# A minibinder against a MobA/VirD2-like nuclease domain

A tyrosine in a target loop marks this site, with an isoleucine and an aspartate beside it. From there the surface runs along a target helix to a second loop bearing a glutamate and a tryptophan. The target is a MobA/VirD2-like nuclease domain-containing protein from Schaedlerella arabinosiphila, and the binder has 66 residues.

Target: MKKERLCKNINVNGYDNPDAIDKTIGYIYRTNDKSPLPIYCYGCIEWPPTYDRLIKEYHLVRETSQTNTSDQQLMHFIISFNIPVQNVTEIHFHFSDDIAKLFCNEYQICYSYHTDNGHPHFHYIVSTTSYIDGKPFLSNDRMSCYESQIYSLANTYGFIFLLERVVENV

Starting binder: MREAYISPNIRDVDFAVRLARRFREEAEEEGESLMIIMEMPLNDEKGQELVRRLRAEGFAVRIIEL

Backbone model:
Amino acid sequence: MKKERLCKNINVNGYDNPDAIDKTIGYIYRTNDKSPLPIYCYGCIEWPPTYDRLIKEYHLVRETSQTNTSDQQLMHFIISFNIPVQNVTEIHFHFSDDIAKLFCNEYQICYSYHTDNGHPHFHYIVSTTSYIDGKPFLSNDRMSCYESQIYSLANTYGFIFLLERVVENV
Amino acid sequence: MREAYISPNIRDVDFAVRLARRFREEAEEEGESLMIIMEMPLNDEKGQELVRRLRAEGFAVRIIEL
């Protein structure tokens, strides 16, 4: 029996510009399009969320920090399912939301669902500044911990990571 | 009224209070008051400390019991 497969991409190298938060959040929600995408978000979130509030919140947490001196503004990763878009169900949305919940006890996270190019995928943007204590999200060990939790979560849903190396350095 | 969800998993209560002040400043500049919402069990000592500190500064805080 062939289980559904997913791929993970992480691109952190191009996210150290002062406007990275604004541009990347605008990108994943397609705020310049006729039909911008709905917001899904956790972690120190003002209600109701708007694109402008979300961007301000990411900046405000970072600006409140006295200990995060890294230029790295955010982490962006993608969870992509190797199935046709018409085969997406509530299970995929529940899994994708549970991924966000792994981060939300310490970091702001927002995500969107994309269907372009015929493959369903979810974009996640995680603040690199903890809203709990303002400390940076800089450790490879921390990201490895989250990756292990995502892997474990995928197994409980019956998904298998296809860990072919998919590296985006831009 | 604006609502802001703040995690009770606070390692640095002073930071959390500074963050809440920033959220209140933003809301007041737009003519709104702020309600802080915390989802936590009642026996969360750090969360209760944050609630006490925030209320002492005049924040409206609502606890959603877990």

Every structure here is predicted, and every verdict on binding is computed from those structures, with nothing measured.

The binder's first strand pairs with target Ile45 and Trp47, and the following loop meets target Tyr131, Ile132 and Asp133. Its first helix lies against the target helix carrying Leu60 and Thr64. Mutations always refer to the binder. Each variant is compared with the baseline, the best design so far, and is carried forward only if it improves on it.

## The first helix and its flanking contacts

R22L/F23N changes neighbours on the binder helix. Arg22 rests on target Leu60 and forms a salt bridge with Glu63, while Phe23 packs against target Cys44, Glu46, Glu57 and Leu60. Predicted affinity falls. Leu22 reaches Leu60, Glu63 and Thr64 but cannot pair charges, and Asn23 only grazes Leu60. Binder Tyr5 also loses its backbone hydrogen bond to Ile45, and Arg11 its salt bridge to Glu106. The lost ring and the lost charge are both plausible causes.

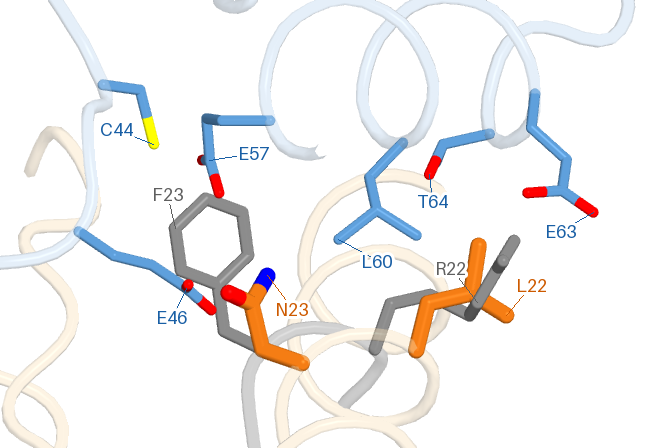
R22L/F23N near target Glu46, Leu60 and Glu63, with old side chains in gray, new ones in orange and target residues in blue. In every panel, a dashed line is a polar contact in that particular model; the text counts only contacts that most of the models share.

In R2Y/R11K, the outgoing Arg2 pairs with target Glu46 while sitting near the like charge of Arg53. Binder Arg11 bridges to target Glu106 and Asp133 and packs on Ile132. The variant ranks about level, so the baseline stays. Tyr2 lies against Pro48 and hydrogen-bonds to Arg53, while Lys11 keeps only Ile132. The new contacts and the relief of repulsion may offset the missing salt bridges.

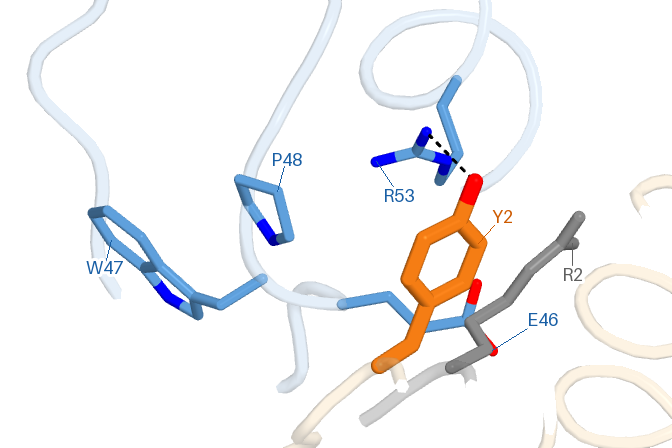
R2Y beside target Glu46, Trp47, Pro48 and Arg53.

I10M/F15Q alters Ile10, which brushes target Ile132, and Phe15, which sits between target Thr64 and the loop from Tyr131 to Gly134. By the model, this variant is far less likely to bind. It has no reliable placement, so there are no new contacts to read. I suspect the loss of the ring, since flexible, polar glutamine is a poor substitute for a broad packing surface.

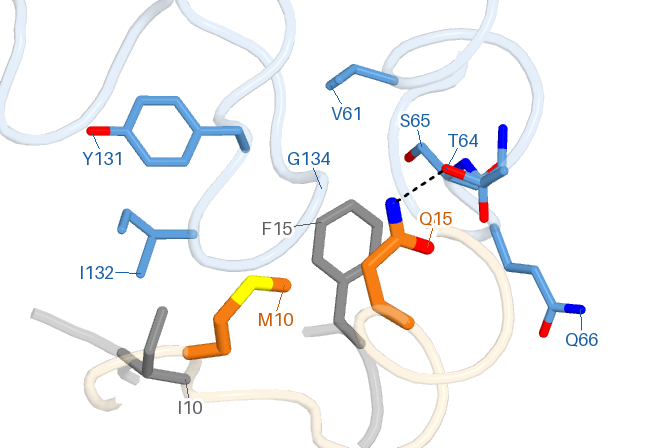
I10M/F15Q with target Val61, Thr64, Tyr131 and Ile132.

Binder Leu19 packs against target Cys44, Val61 and Thr64, about a turn from Arg22 and its contacts with Leu60 and Glu63. L19Q/R22Q replaces both. The modelled interaction gets much weaker, and the binding position becomes uncertain. An amide at 19 probably suits this largely nonpolar patch badly, though the charge at 22 disappears in the same step.

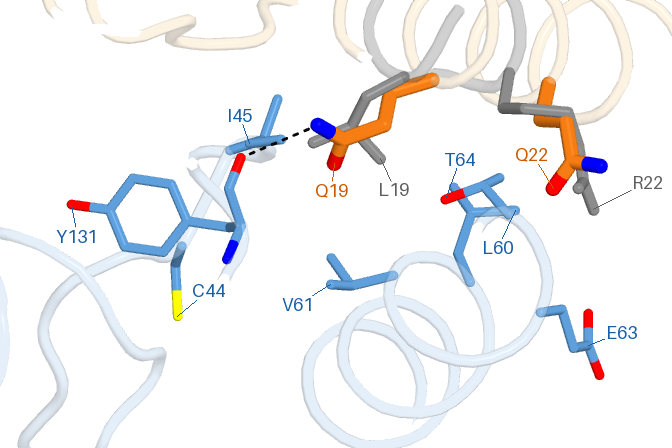
L19Q/R22Q facing target Cys44, Leu60, Val61, Glu63 and Thr64.

R22K/E30K exchanges that same arginine, on Leu60 and Glu63, and reverses the charge of Glu30, which pairs with target Lys56. Predicted affinity rises, and this becomes the baseline. Lys22 packs on Leu60 and Glu63 without a salt bridge, and Lys30 has no persistent partner. The contacts do not explain the gain, but they show that the design can do without those two ion pairs.

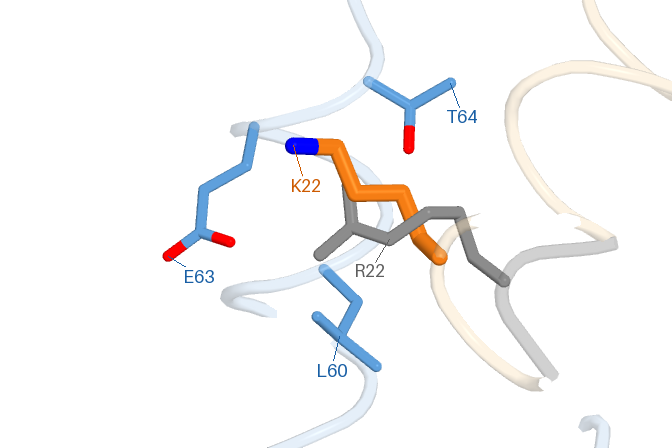
R22K next to target Leu60, Glu63 and Thr64.

## The strand edge and the helix face

E3K/I6L involves peripheral positions. In the current baseline, Glu3 only skims target Ile45, Glu46 and Trp47, and Ile6 makes no lasting contact. The variant ranks higher, and both mutations are kept. Lys3 and Leu6 touch the target no more than their predecessors do. Removing a negative charge near Glu46 might help, but the contacts offer no clear reason.

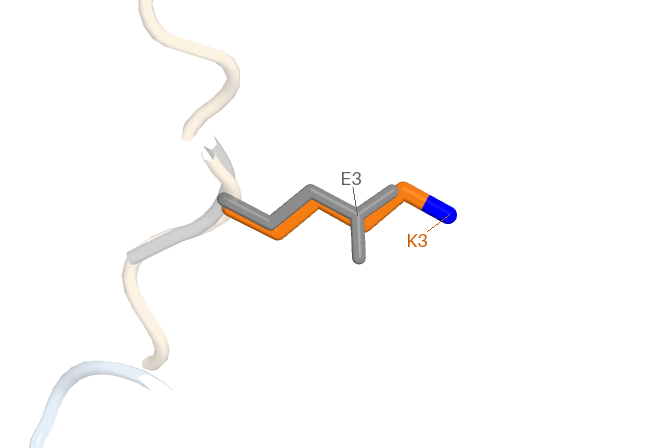
E3K, with no target residue near enough to be drawn.

R2N/F23W removes the Arg2 salt bridge to target Glu46 and enlarges Phe23, now lying on target Ile45, Glu46, Glu57 and Leu60. The predicted effect is strongly negative, with no trustworthy arrangement of the complex. Tryptophan may be awkward to accommodate here. Asparagine also gives up the charge at 2, perhaps without the compensating contacts that tyrosine makes.

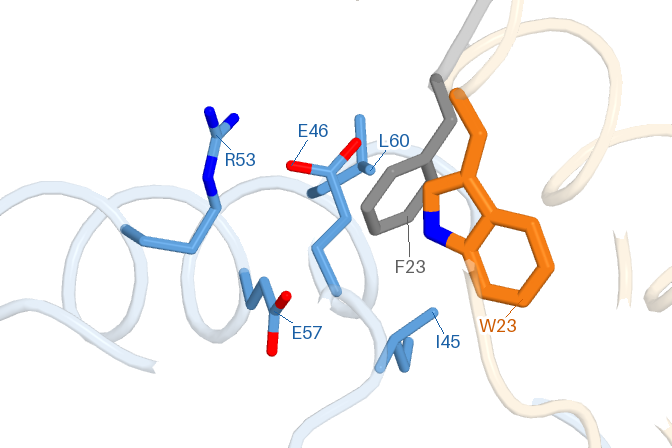
F23W among target Ile45, Glu46, Glu57 and Leu60.

K3R/R18Q changes the lightly engaged Lys3 together with Arg18, which hydrogen-bonds to the backbone of target Thr64 and packs on Gln66. Predicted affinity falls sharply. Arg3 remains marginal, and Gln18 makes only glancing contact with Thr64. Arginine is well suited to donating a hydrogen bond to a carbonyl at the end of a helix, so position 18 is the likelier culprit.

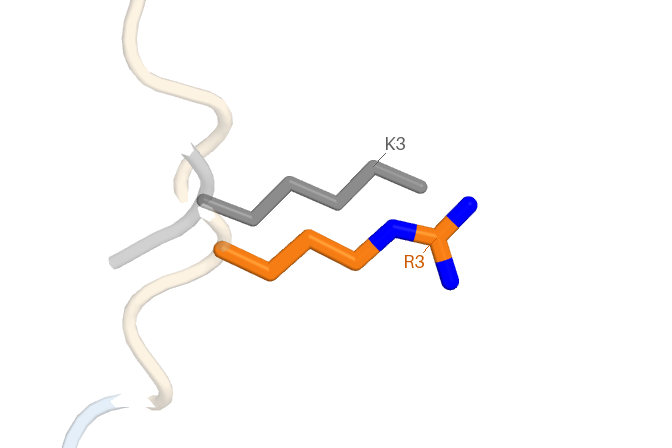
K3R, shown without target residues because none lies close enough.

F15Y/F23I takes on both interface phenylalanines, Phe15 between target Thr64 and the Tyr131 loop, and Phe23 over target Ile45, Glu46, Glu57 and Leu60. The modelled interaction is essentially unchanged, and the variant is not kept. Tyr15 retains most of the packing and adds a hydrogen bond to the Val61 backbone. Ile23 touches just Ile45 and Leu60, as binder Leu19 now does too. Apparently position 15 has room for a hydroxyl, and position 23 need not be aromatic.

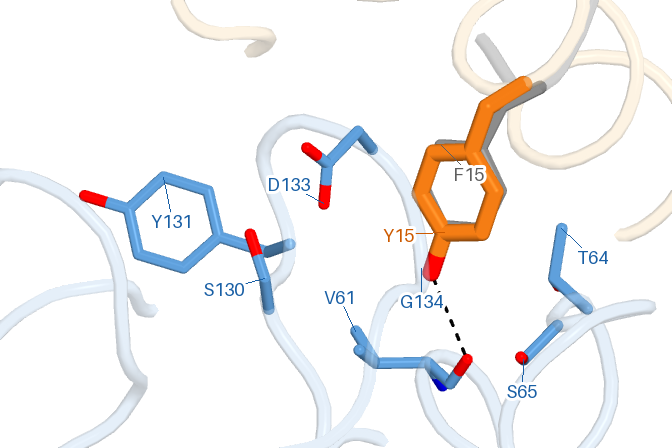
F15Y with target Val61, Thr64, Ser65, Tyr131 and Asp133.

## Polar residues along the rim

N9R/K22L replaces Asn9, in faint contact with target Ile132, and Lys22, which lies on target Leu60 and Glu63. This variant ranks far lower. Arg9 packs on target Asn105 and hydrogen-bonds to its backbone, and Leu22 keeps the lysine's partners, so the contacts alone do not account for the drop. Both variants with Leu22 have lost ground, which hints that a positive charge near Glu63 matters even without a salt bridge.

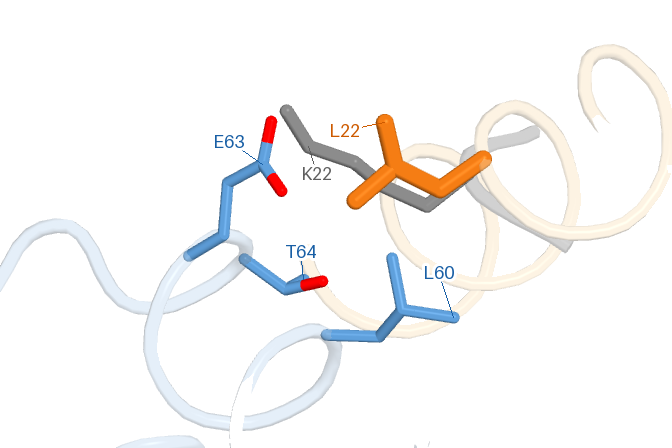
K22L beside target Leu60, Glu63 and Thr64.

K22Y/E26R again changes the lysine on Leu60 and Glu63. Its companion, Glu26, pairs with target Arg53 and packs on Lys56, though it also lies near Glu46. Binding becomes much less likely in the model, which cannot place the binder with confidence. Arg26 would face two basic target residues, so repulsion is a reasonable guess, alongside the loss of the charge at 22.

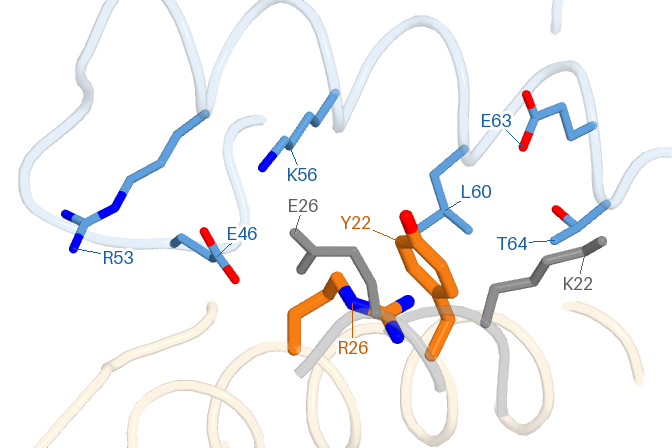
K22Y/E26R opposite target Arg53, Lys56, Leu60 and Glu63.

R2K/K3Q returns to the strand, where Arg2 pairs with target Glu46 and Lys3 hardly meets the target. The predicted effect is negative. Lys2 preserves both the salt bridge and the proximity to Arg53, Gln3 stays peripheral, and binder Glu26 slips off Lys56. Losing the charge at 3 could contribute, but so little changes that the cause is unclear.

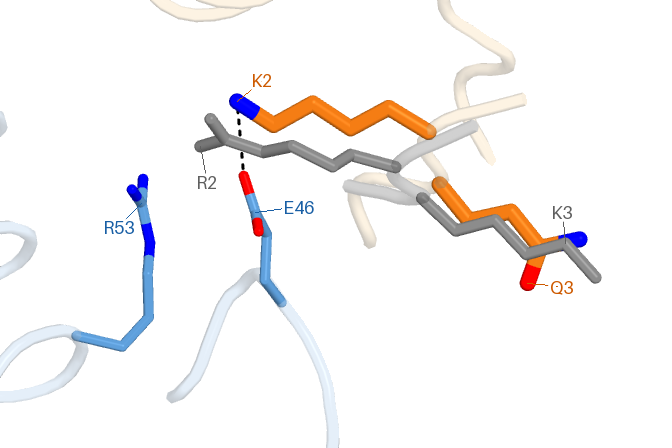
R2K/K3Q near target Glu46 and Arg53.

## Around Thr64 and the Tyr131 loop

Binder Asp12 rests against target Asp133, close to where Phe15 meets Thr64 and the Tyr131 loop. With D12Y/F15N, predicted affinity drops steeply, and no dependable pose emerges. As with Gln15, a small polar amide probably cannot fill the space of the ring, although Tyr12 may do harm of its own.

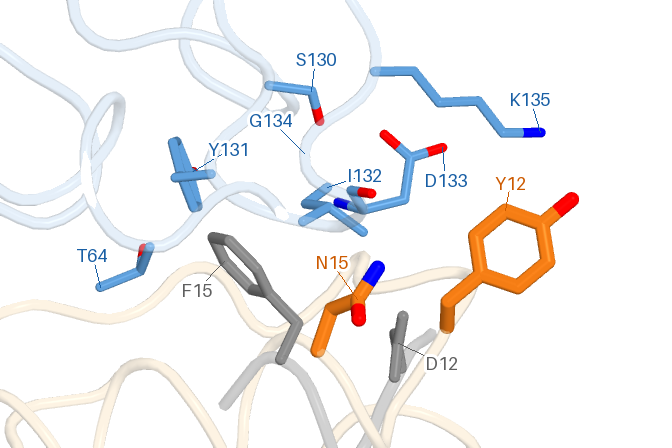
D12Y/F15N against target Thr64, Tyr131, Ile132 and Asp133.

R11K/R18Q substitutes the arginine bridging to target Glu106 and Asp133 and the one holding Thr64 and Gln66. The modelled interaction weakens. Lys11 again keeps only Ile132, while Gln18 loses the backbone hydrogen bond and scarcely reaches either partner. Lys11 is tolerated alongside Tyr2, whereas both Gln18 variants fall behind, which points tentatively to position 18.

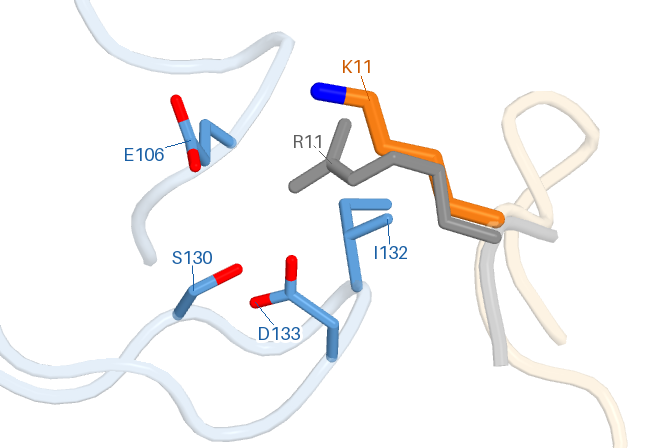
R11K with target Glu106, Ile132 and Asp133.

A4G/R18T trims Ala4, which just brushes target Ile45 and Glu46, and shortens Arg18 at Thr64 and Gln66. The result ranks far below the baseline. Gly4 has no stable contact, and Thr18 packs on Thr64 without the hydrogen bond or the reach to Gln66. That fits a need for arginine, but glycine could also loosen the strand, and threonine is a poor helix former.

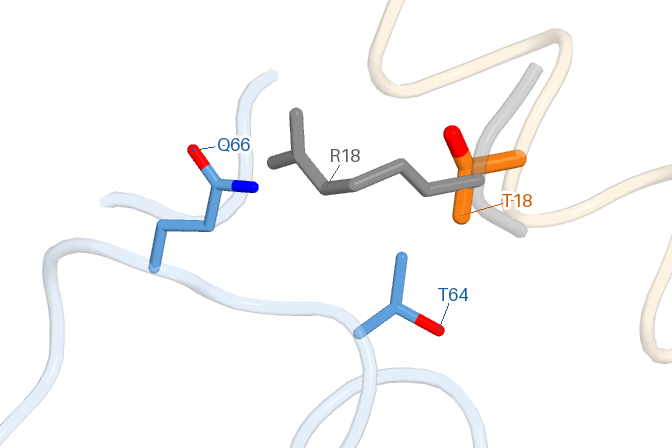
R18T near target Thr64 and Gln66.

F15I/F23S removes the ring against target Thr64 and the Tyr131 loop, and the ring over target Ile45 and Leu60. The predicted effect is large and negative. Ile15 touches only Val61 and Thr64, Ser23 hydrogen-bonds to Glu46 and Arg53, and binder Arg11 loses its salt bridges. New polar contacts, including some from Arg18, seem unable to replace the packing. Being hydrophobic may not be enough at 15, since isoleucine lets go of the loop.

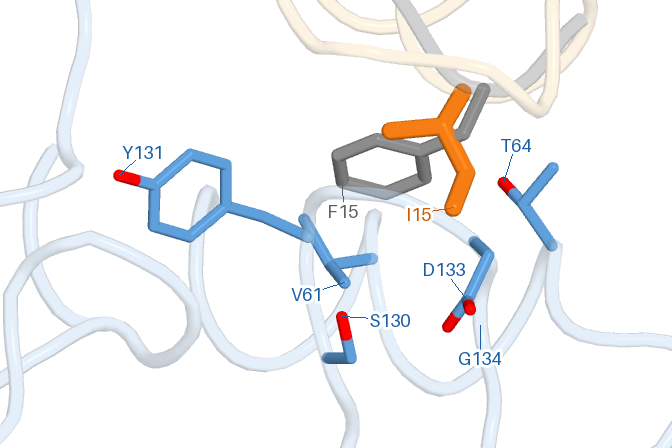
F15I with target Val61, Thr64, Tyr131 and Asp133, the old binder superposed on the new pose.

## The Ile45 and Leu60 patch

R18K/F23W changes the arginine on target Thr64 and Gln66 and the phenylalanine on target Ile45, Glu46, Glu57 and Leu60. By the model, the variant is much less likely to bind. Lys18 hydrogen-bonds to Gln66 instead of the Thr64 backbone. Trp23 keeps the old partners and adds a hydrogen bond to Glu46. Charge alone may be insufficient at 18, but both Trp23 variants do badly, so either mutation could be responsible.

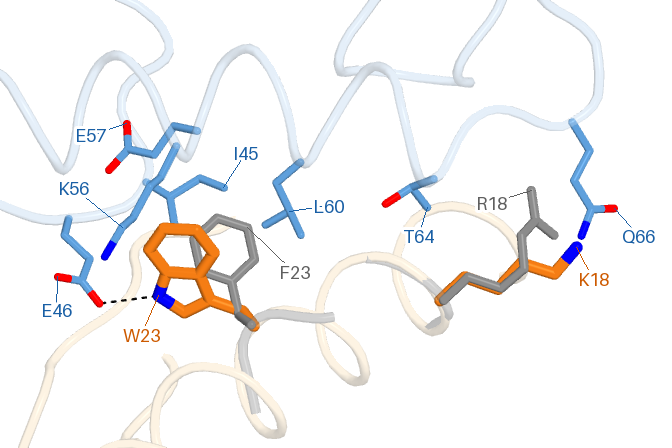
R18K/F23W with target Ile45, Glu46, Leu60, Thr64 and Gln66.

N9R/F23L alters Asn9, at the fringe of target Ile132, and the same Phe23 spanning Ile45, Leu60 and the two glutamates. Predicted affinity rises, and the pair enters the baseline. Arg9 again packs on Asn105 and bonds to its backbone. Leu23 settles on Ile45 and Leu60, binder Leu19 shifts onto them from Val61 and Thr64, and Leu6 now reaches Ile45. A compact aliphatic cluster may suit this patch better than a ring pressed against carboxylates. Neither mutation is tested alone, but the result makes Leu22 the stronger suspect in N9R/K22L.

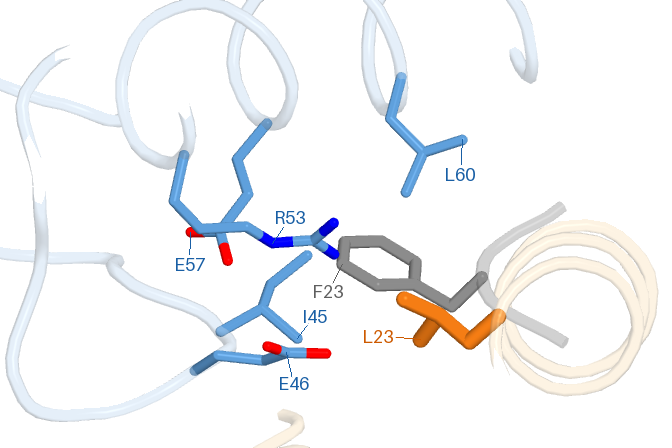
F23L among target Ile45, Glu46, Glu57 and Leu60.

## The assembled interface

The best design overall combines R22K/E30K, E3K/I6L and N9R/F23L. It ranks far above the starting binder, and its predicted interface is confident.

Final binder: MRKAYLSPRIRDVDFAVRLARKLREEAEEKGESLMIIMEMPLNDEKGQELVRRLRAEGFAVRIIEL

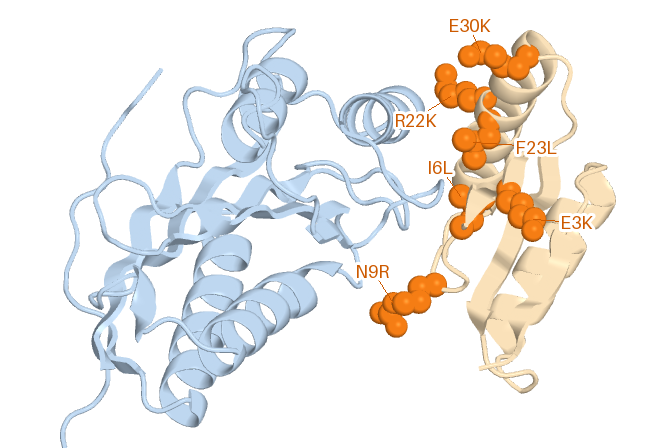
The whole final complex, with the target in pale blue, the binder in pale orange and side chains that differ from the start as orange spheres.

Because the mutations come in pairs, preferences at single positions remain inferences. The predictions favor an aromatic ring at binder position 15, phenylalanine or possibly tyrosine, between target Thr64 and the Tyr131 loop. They favor leucines at 19 and 23 over target Ile45 and Leu60, joined by Leu6 and by backbone pairing from Tyr5 to Ile45.

Around that core, they favor Arg18 on the Thr64 backbone, lysine at 22 near Glu63, and glutamate at 26 facing Arg53 and Lys56. Arg9 can reach target Asn105, and Lys3 and Lys30 belong to improving pairs for reasons that remain unclear. Arg2 and Arg11 supply salt bridges to the target's acidic residues, although Tyr2 with Lys11 does about as well.

The predictions argue against nonaromatic residues at 15, polar ones at 19 or 23, and tryptophan at 23. They also discourage replacing Arg18, neutralizing position 22 or making position 26 positive.